Tuning a nanobody against a SAP domain-containing protein

The target, a SAP domain-containing protein from Flavobacteriaceae, has this sequence: MNKVYKYQTDFDQIKNICNCPQSEYFEYSEKESFRFVFSDNAHPNNFLPPAKINPKRFLSKSELERCEALGLSMYGKKSGAIDKFNDLIATFKNFKKVIGTHIAIGIIEKEDGHITDEDEITHFDMYEFKDIDLSKKFNIIEEL

The starting nanobody has this sequence: EVQLVESGGGLVQAGGSLRLSCVASGITLKDDHYAWYRQPPGNERDWVATIIRDDEHFADSVKGRFTVSRDNAKNTLYLQMNSLEPEDTATYYCWDISQKIWGQGTLVTVSS

Modelled complex:
Amino acid sequence: MNKVYKYQTDFDQIKNICNCPQSEYFEYSEKESFRFVFSDNAHPNNFLPPAKINPKRFLSKSELERCEALGLSMYGKKSGAIDKFNDLIATFKNFKKVIGTHIAIGIIEKEDGHITDEDEITHFDMYEFKDIDLSKKFNIIEEL
Amino acid sequence: EVQLVESGGGLVQAGGSLRLSCVASGITLKDDHYAWYRQPPGNERDWVATIIRDDEHFADSVKGRFTVSRDNAKNTLYLQMNSLEPEDTATYYCWDISQKIWGQGTLVTVSS
Repeated sequence: MNKVYKYQTDFDQIKNICNCPQSEYFEYSEKESFRFVFSDNAHPNNFLPPAKINPKRFLSKSELERCEALGLSMYGKKSGAIDKFNDLIATFKNFKKVIGTHIAIGIIEKEDGHITDEDEITHFDMYEFKDIDLSKKFNIIEEL
Repeated sequence: EVQLVESGGGLVQAGGSLRLSCVASGITLKDDHYAWYRQPPGNERDWVATIIRDDEHFADSVKGRFTVSRDNAKNTLYLQMNSLEPEDTATYYCWDISQKIWGQGTLVTVSS
């Protein structure tokens, strides 16, 4: 089944890298996933990638950085998200205002989008397909 | 039409207890994700508790005092609130994440 990404128009403007979003997808069927969110479930930024929240910030960035900024940051384990949060707060006190105040859990399915492989703290990027609304799949489970 | 209806709110003295109910109609409360939120007067709506299958999660301010449960046969979600404090005063809403709907809310007022 050929799917179009939710932000396909933005990806089409990244002309000089042939793997945006990454051409090597991690295959999955269902994946339990954790994401930073704000307490109000209707908060508009909860399921927007950085390049959609603040497009001007990425105008001077490399094409790779702009491509990655069109993905949703997620974690495969809650412990990985908490470890990252604690590291960032130790560096920047106001980090909560930027990424969120809570952790939400959801189960993403292969029909929702493509994902990258996890890093050492289980971080991965999620690239939603068109017409997918991941906010319907995530619920808050922890206050940070 | 899908509807969630909260009930059980009211005036209670600090240290008291209340049990809130959320009855769903037009949908079945299955093994989906459900949550309680509250909106204190003049403030933003804030997360209180989530129930996912058999797992329960709570905001720090209510841990140990509140419990959640559901009765799928009655299509009802519950919030049991014990040891109530004046800061628990709010309109309480139940939330169904997959339908993206709120109930009408039920007001809880905790007097000192």

The site runs from a helical stretch of the target, Ser135 to Lys137, into a strand, Phe138 to Glu143, with Ser39 and Asn41 on a nearby loop. The nanobody meets the helix with CDR3, the strand with all three CDRs and framework Trp47, and the loop mainly with its framework. Numbering is sequential along each chain, not by an antibody scheme.

All structures and effects here are model predictions, with no experimental test behind them. Every substitution is in the nanobody, and each mutant is made from the current lead and compared with it.

What happens when His57 goes to Leu in CDR2, with Ile97 to Gln and Lys100 to Tyr in CDR3? Predicted affinity decreases. In the starting design, His57 rests against target Ile141, Ile97 against target Lys136 and Phe138, and Lys100 forms a salt bridge with target Asp133. The mutant cannot be placed reliably, so we cannot tell which contacts survive.

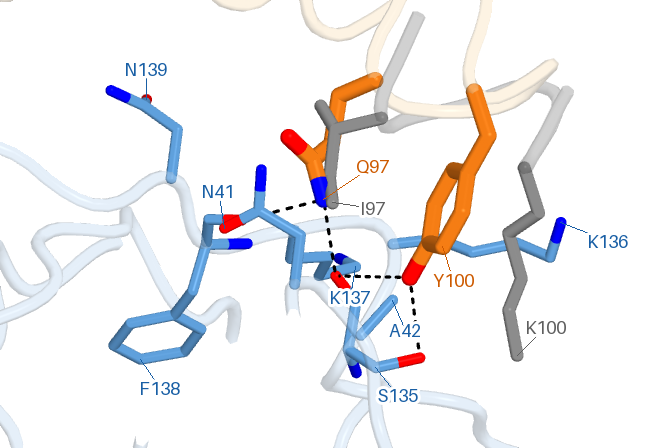
Ile97 to Gln and Lys100 to Tyr near target Ser135 to Asn139, with old side chains in gray, new ones in orange and target residues in blue. Each close-up shows one of several predicted models, with close polar atoms joined by dashes; the text goes by what most predictions agree on, which may be fewer bonds.

How about His33 to Ile in CDR1, with Ile97 to Asn and Lys100 to Gln? Computed binding goes up, and this mutant becomes the current lead. Ile33 lies against target Asn139, as histidine did. Asn97 replaces a nonpolar contact with hydrogen bonds to the target backbone at Ser135, Lys136 and Phe138. Gln100 gives up the salt bridge but bonds to the backbone of target Ser135. An amide can both donate and accept hydrogen bonds, which plausibly suits this exposed backbone, though the substitutions share the credit.

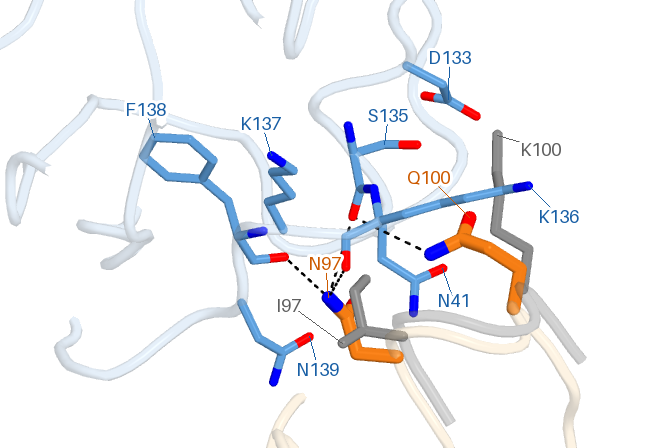
Ile97 to Asn and Lys100 to Gln beside target Asp133 and Ser135 to Asn139.

What do Lys30 to Gly in CDR1 and His57 to Tyr do? The pair is computed to be unfavorable. Tyr57 keeps histidine's contact with target Ile141, and neither residue at position 30 steadily touches the target. The contacts do not explain the decline.

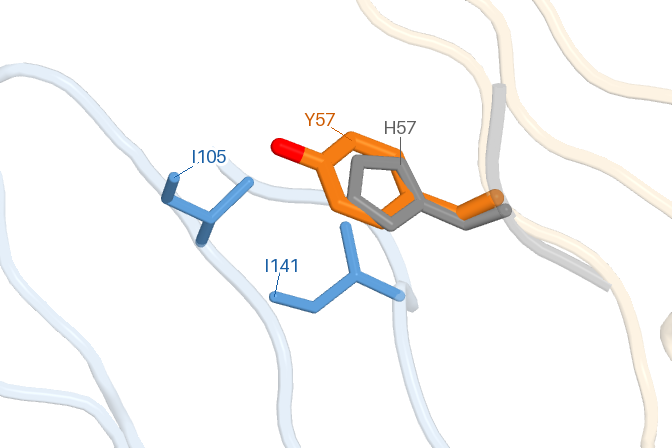
His57 to Tyr beside target Ile105 and Ile141.

Where do Ala35 to Thr in CDR1, His57 to Val and Asn97 to Gln take us? Predicted affinity decreases sharply, and no dependable pose emerges. Ala35 only grazes target Asn139 in the lead. Glutamine keeps the amide of Asn97 but holds it one carbon farther out, perhaps out of register with the target backbone, although either accompanying change could be responsible.

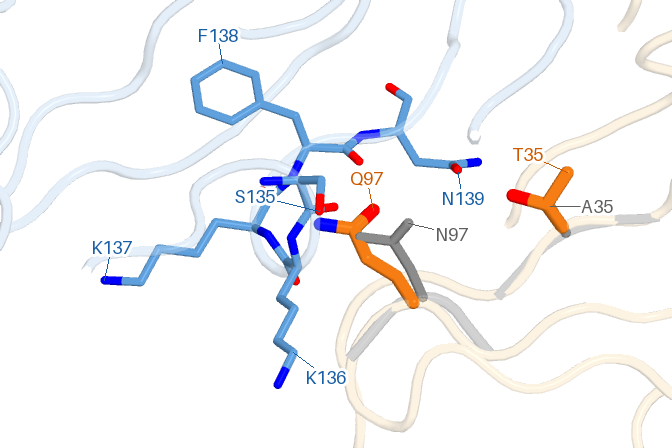
Asn97 to Gln and Ala35 to Thr, laid onto the lead's pose near target Ser135 to Asn139.

What follows from Ile52 to Leu and Arg53 to Gly in CDR2, with Asn97 to Ser? Computed binding goes down. Leu52 only brushes target Ile105, where isoleucine sat firmly, and Gly53 loses a faint contact with target Ile107. Ser97 bonds to target Asn139 but drops asparagine's backbone hydrogen bonds, probably because a short hydroxyl side chain cannot span them.

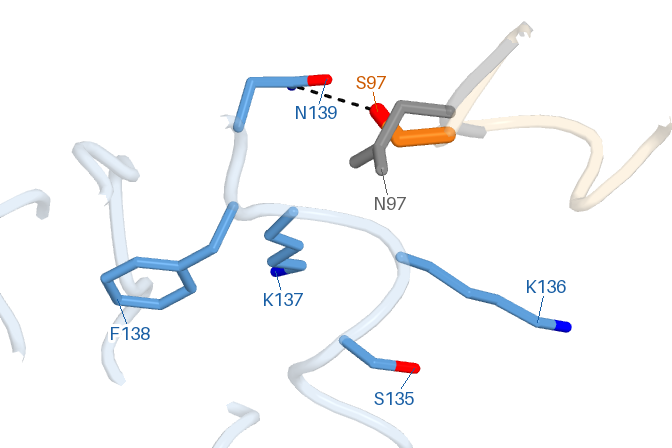
Asn97 to Ser beside target Ser135 to Asn139.

How does the lead respond to Arg53 to Leu, with Trp95 to Pro and Gln100 to Tyr in CDR3? Predicted affinity decreases. Trp95 lies against target Asn41 and hydrogen bonds to target Asn139, while proline does neither. Leu53 makes no lasting contact. Tyr100 bonds to target Asp133 and Ser135, but that apparently does not offset the losses.

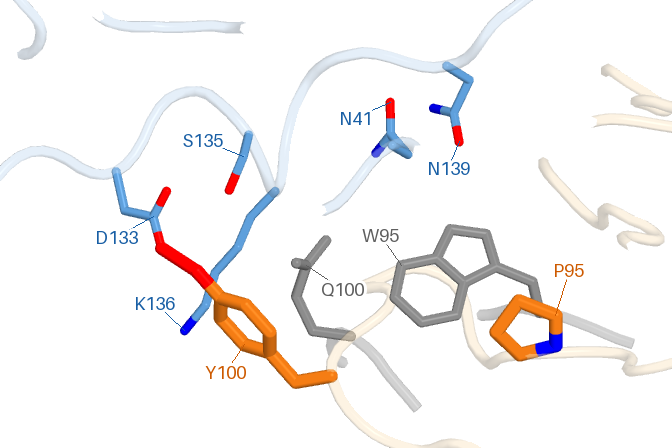
Gln100 to Tyr and Trp95 to Pro near target Asn41, Asp133, Ser135, Lys136 and Asn139.

And Thr50 to Val in CDR2, with Asn97 to Gly? This is computed to be strongly unfavorable, with no reliable placement. Thr50 hydrogen bonds to target Asn139 and the backbone of target Ile140. Valine has a similar shape but no hydroxyl, and glycine has no side chain, so two polar anchors are probably lost together.

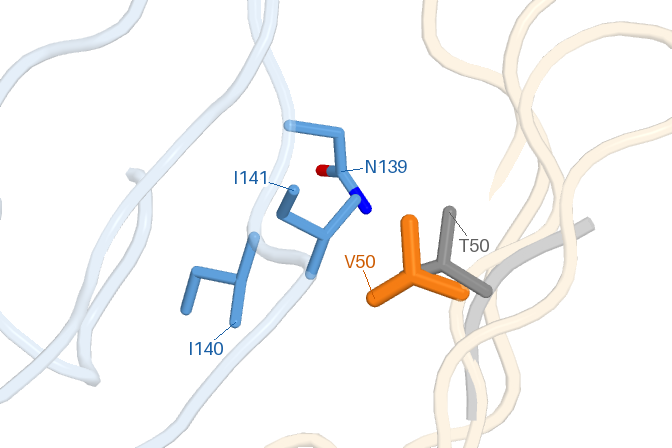
Thr50 to Val, laid onto the lead's pose beside target Asn139, Ile140 and Ile141.

What comes of Asp54 to Lys in CDR2 and Ser98 to Ala in CDR3? Computed binding goes down. Position 54 stays clear of the target, and Ala98 skims target Lys136 as serine did. Elsewhere, binder Arg53 gains a salt bridge to target Glu30, but binder Asp55 approaches the like charge of target Glu32, and binder Gln100 loses its backbone bond to target Ser135. These indirect shifts may account for the result.

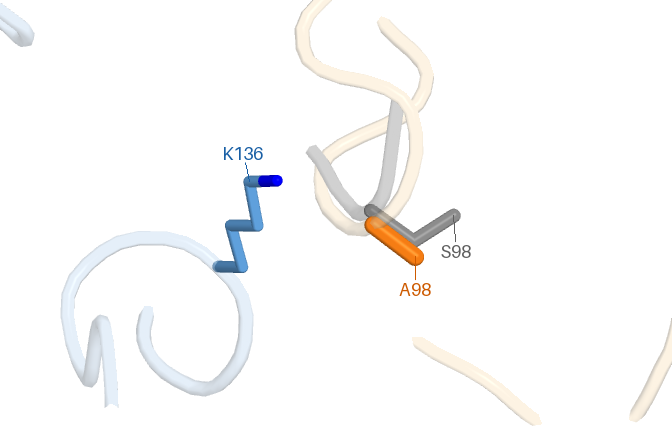
Ser98 to Ala beside target Lys136.

What if Ile33 goes to Val, Asn97 to Tyr and Ser98 to His? Predicted affinity decreases, and the pose shifts. Tyr97 leaves the backbone around target Ser135 to contact target Glu32, Ile105 and Ile107. Val33 no longer rests on target Asn139, His98 has no steady partner, and binder Thr50 loses its hydrogen bonds. The large ring may not fit where asparagine sat.

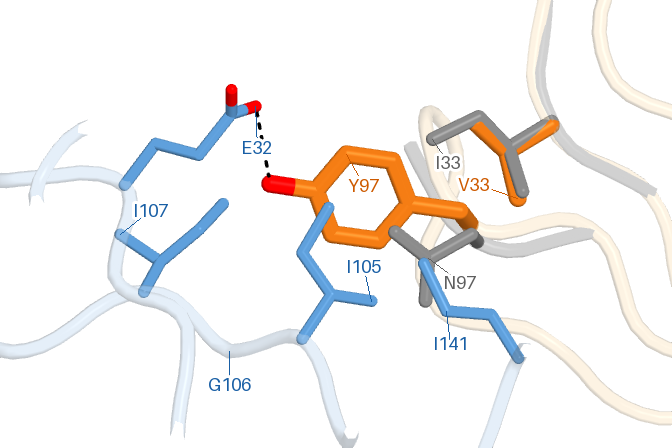
Asn97 to Tyr and Ile33 to Val near target Glu32, Ile105, Ile107 and Ile141, with the old binder laid onto the new pose.

How do His57 to Tyr, Asn97 to Lys and Ser98 to Arg fare together? Computed binding is about unchanged, and the lead stays. Tyr57 again contacts target Ile141. Lys97 keeps hydrogen bonds to the backbone of target Ser135 and Phe138, suggesting that a flexible donor can stand in for asparagine. Arg98 brings positive charge near target Lys137, a cost perhaps balanced by a new salt bridge between binder Arg53 and target Glu30.

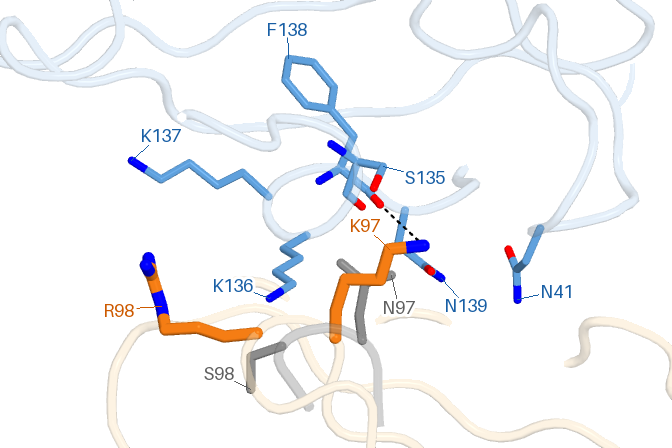
Asn97 to Lys and Ser98 to Arg beside target Ser135 to Asn139.

What is the effect of Thr50 to Val, Ser98 to Pro and Gln100 to Ser? Predicted affinity decreases steeply, and the pose is uncertain. Valine again removes the hydroxyl facing the target strand. Proline may also distort CDR3, and serine may be too short for glutamine's bond to target Ser135.

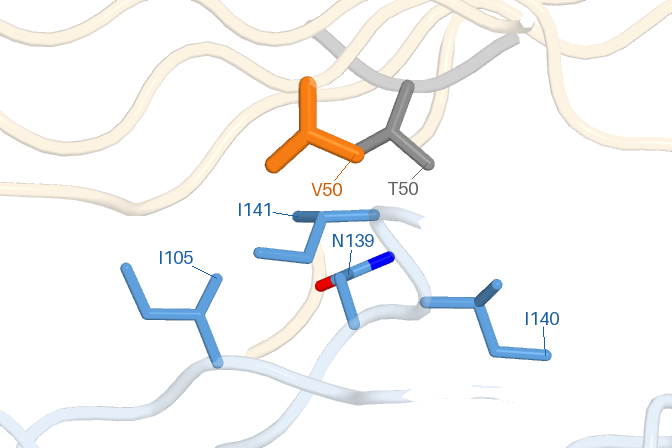
Thr50 to Val near target Ile105 and Asn139 to Ile141.

What about Thr50 to Phe with Ser98 to Lys? Computed binding goes down a long way, and the model settles on no clear complex. Phenylalanine cannot supply threonine's side-chain hydrogen bond to the backbone of target Ile140 and may crowd the strand. Lys98 would also add positive charge near target Lys136.

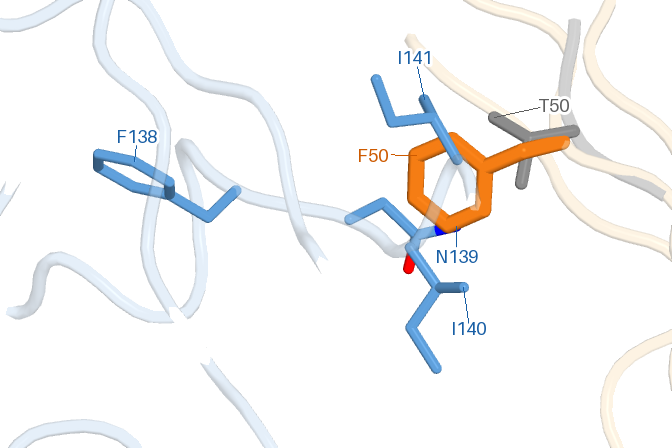
Thr50 to Phe, laid onto the lead's pose beside target Phe138 to Ile141.

How do Ala59 to Pro in CDR2 and Gln100 to Tyr turn out? They are computed to be highly unfavorable, with no trustworthy pose. Ala59 lightly touches target Glu143, and its neighbor Asp60 forms a backbone hydrogen bond to that residue in the starting design. Proline might disturb this segment. Tyr100 kept a pose in one earlier mutant, so it need not prevent docking by itself.

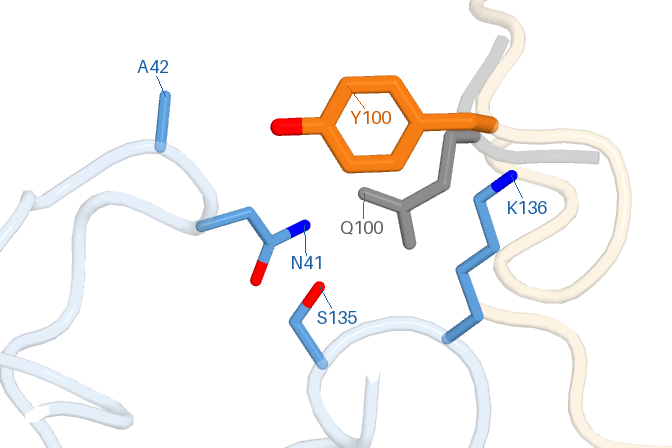
Gln100 to Tyr near target Asn41, Ser135 and Lys136.

And if Ala59 goes to Tyr while Asn97 goes to Glu? Predicted affinity decreases greatly, again without a dependable pose. Glutamate's charged side chain cannot donate hydrogen bonds to backbone carbonyls as asparagine can. Tyrosine may also be too bulky beside target Glu143, and the two effects cannot be separated.

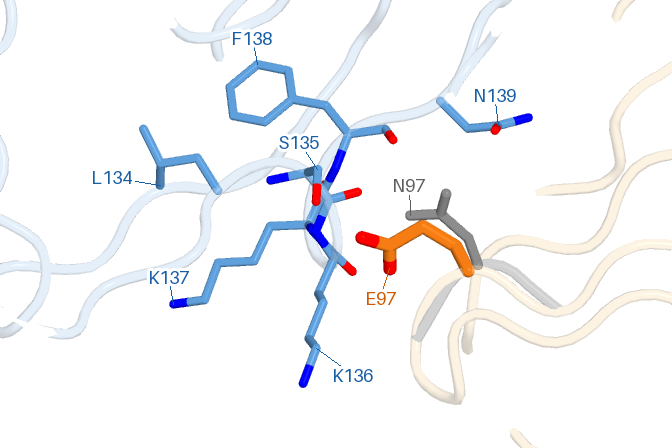
Asn97 to Glu, laid onto the lead's pose beside target Leu134 to Asn139.

What happens with Ile33 to His and Thr50 to Tyr? Computed binding goes down sharply, and the placement is unreliable. His33 is compatible with docking in the starting design, which casts more suspicion on Tyr50. It has a hydroxyl, but probably holds it too far out to bond with the backbone of target Ile140.

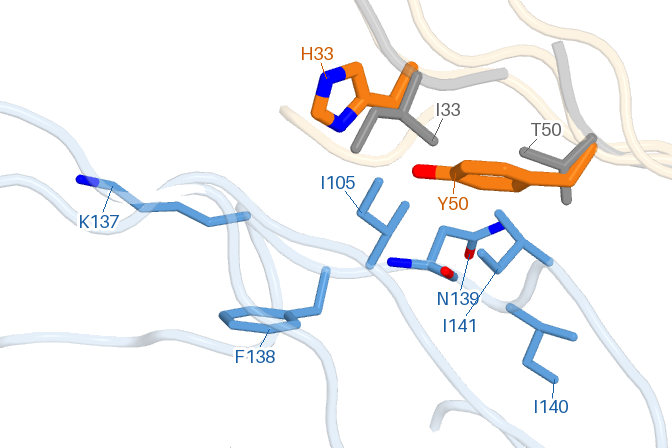
Thr50 to Tyr and Ile33 to His, laid onto the lead's pose near target Ile105 and Lys137 to Ile141.

How does the combination of Ile33 to Val, Thr50 to Ala and Arg53 to Lys perform? It is computed to be very unfavorable and gives no clear pose. Val33 offers less surface to target Asn139, and Lys53 alters only a marginal contact. Alanine is unlikely to crowd the target strand, so the missing hydroxyl is a more plausible problem at position 50.

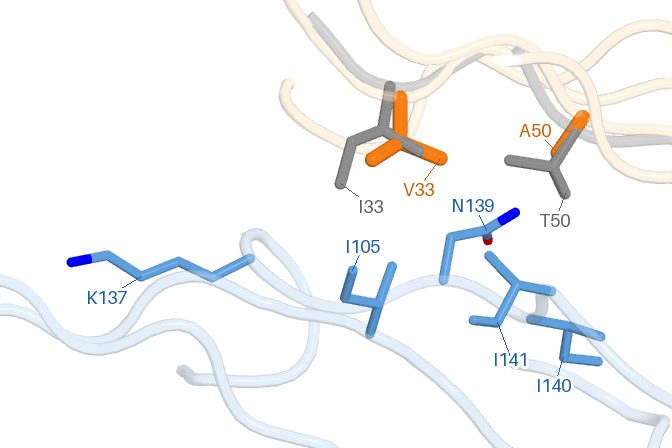
Ile33 to Val and Thr50 to Ala, laid onto the lead's pose near target Ile105 and Asn139 to Ile141.

What do Glu56 to Thr in CDR2 and Ser98 to Ala bring? Predicted affinity increases greatly, and this mutant becomes the current lead. The contacts do not explain why: position 56 has no steady partner before or after, Ala98 still skims target Lys136, and binder Thr50 loses its bond to target Asn139. Ala98 also appeared in the unfavorable mutant with Lys54, which points tentatively to Thr56. Removing a negative charge may help near the target's glutamates.

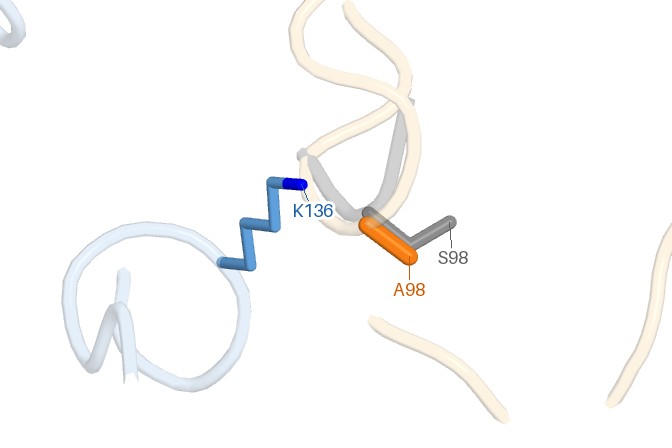
Ser98 to Ala beside target Lys136.

This last mutant is the best overall, with a confidently modelled interface and predicted binding far above the start. It carries His33 to Ile, Glu56 to Thr, Ile97 to Asn, Ser98 to Ala and Lys100 to Gln.

Its sequence is: EVQLVESGGGLVQAGGSLRLSCVASGITLKDDIYAWYRQPPGNERDWVATIIRDDTHFADSVKGRFTVSRDNAKNTLYLQMNSLEPEDTATYYCWDNAQQIWGQGTLVTVSS

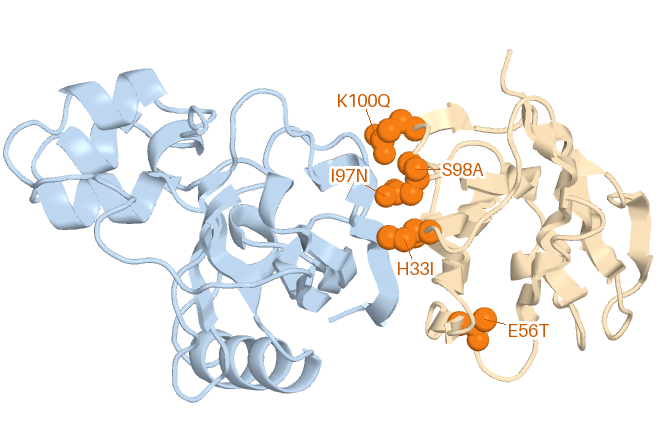
The whole final complex, with the target in pale blue, the binder in pale orange and side chains that differ from the start as orange spheres.

The predictions favor a binder that hydrogen bonds to this target's exposed backbone. Position 97 prefers a donor that reaches target Ser135 to Phe138, with asparagine in the best design and lysine apparently tolerated. Position 50 favors threonine's short hydroxyl side chain against target Ile140, and Gln100 adds an amide at target Ser135. Around these bonds, Ile33 meets target Phe138 and Asn139, Trp47 covers target Ile140 to Glu143, His57 rests on target Ile141, and Trp95 lies against target Asn41. Neutral Thr56 and small Ala98 are favored together, for reasons that remain unclear.

The predictions argue against replacing Thr50, against Gln, Glu, Gly, Ser or Tyr at position 97, and against Pro or Tyr at 59, Pro at 95 or 98, and Tyr at 100. Each was tried only alongside other substitutions, so the repeated pattern at position 50 is the firmest of these warnings.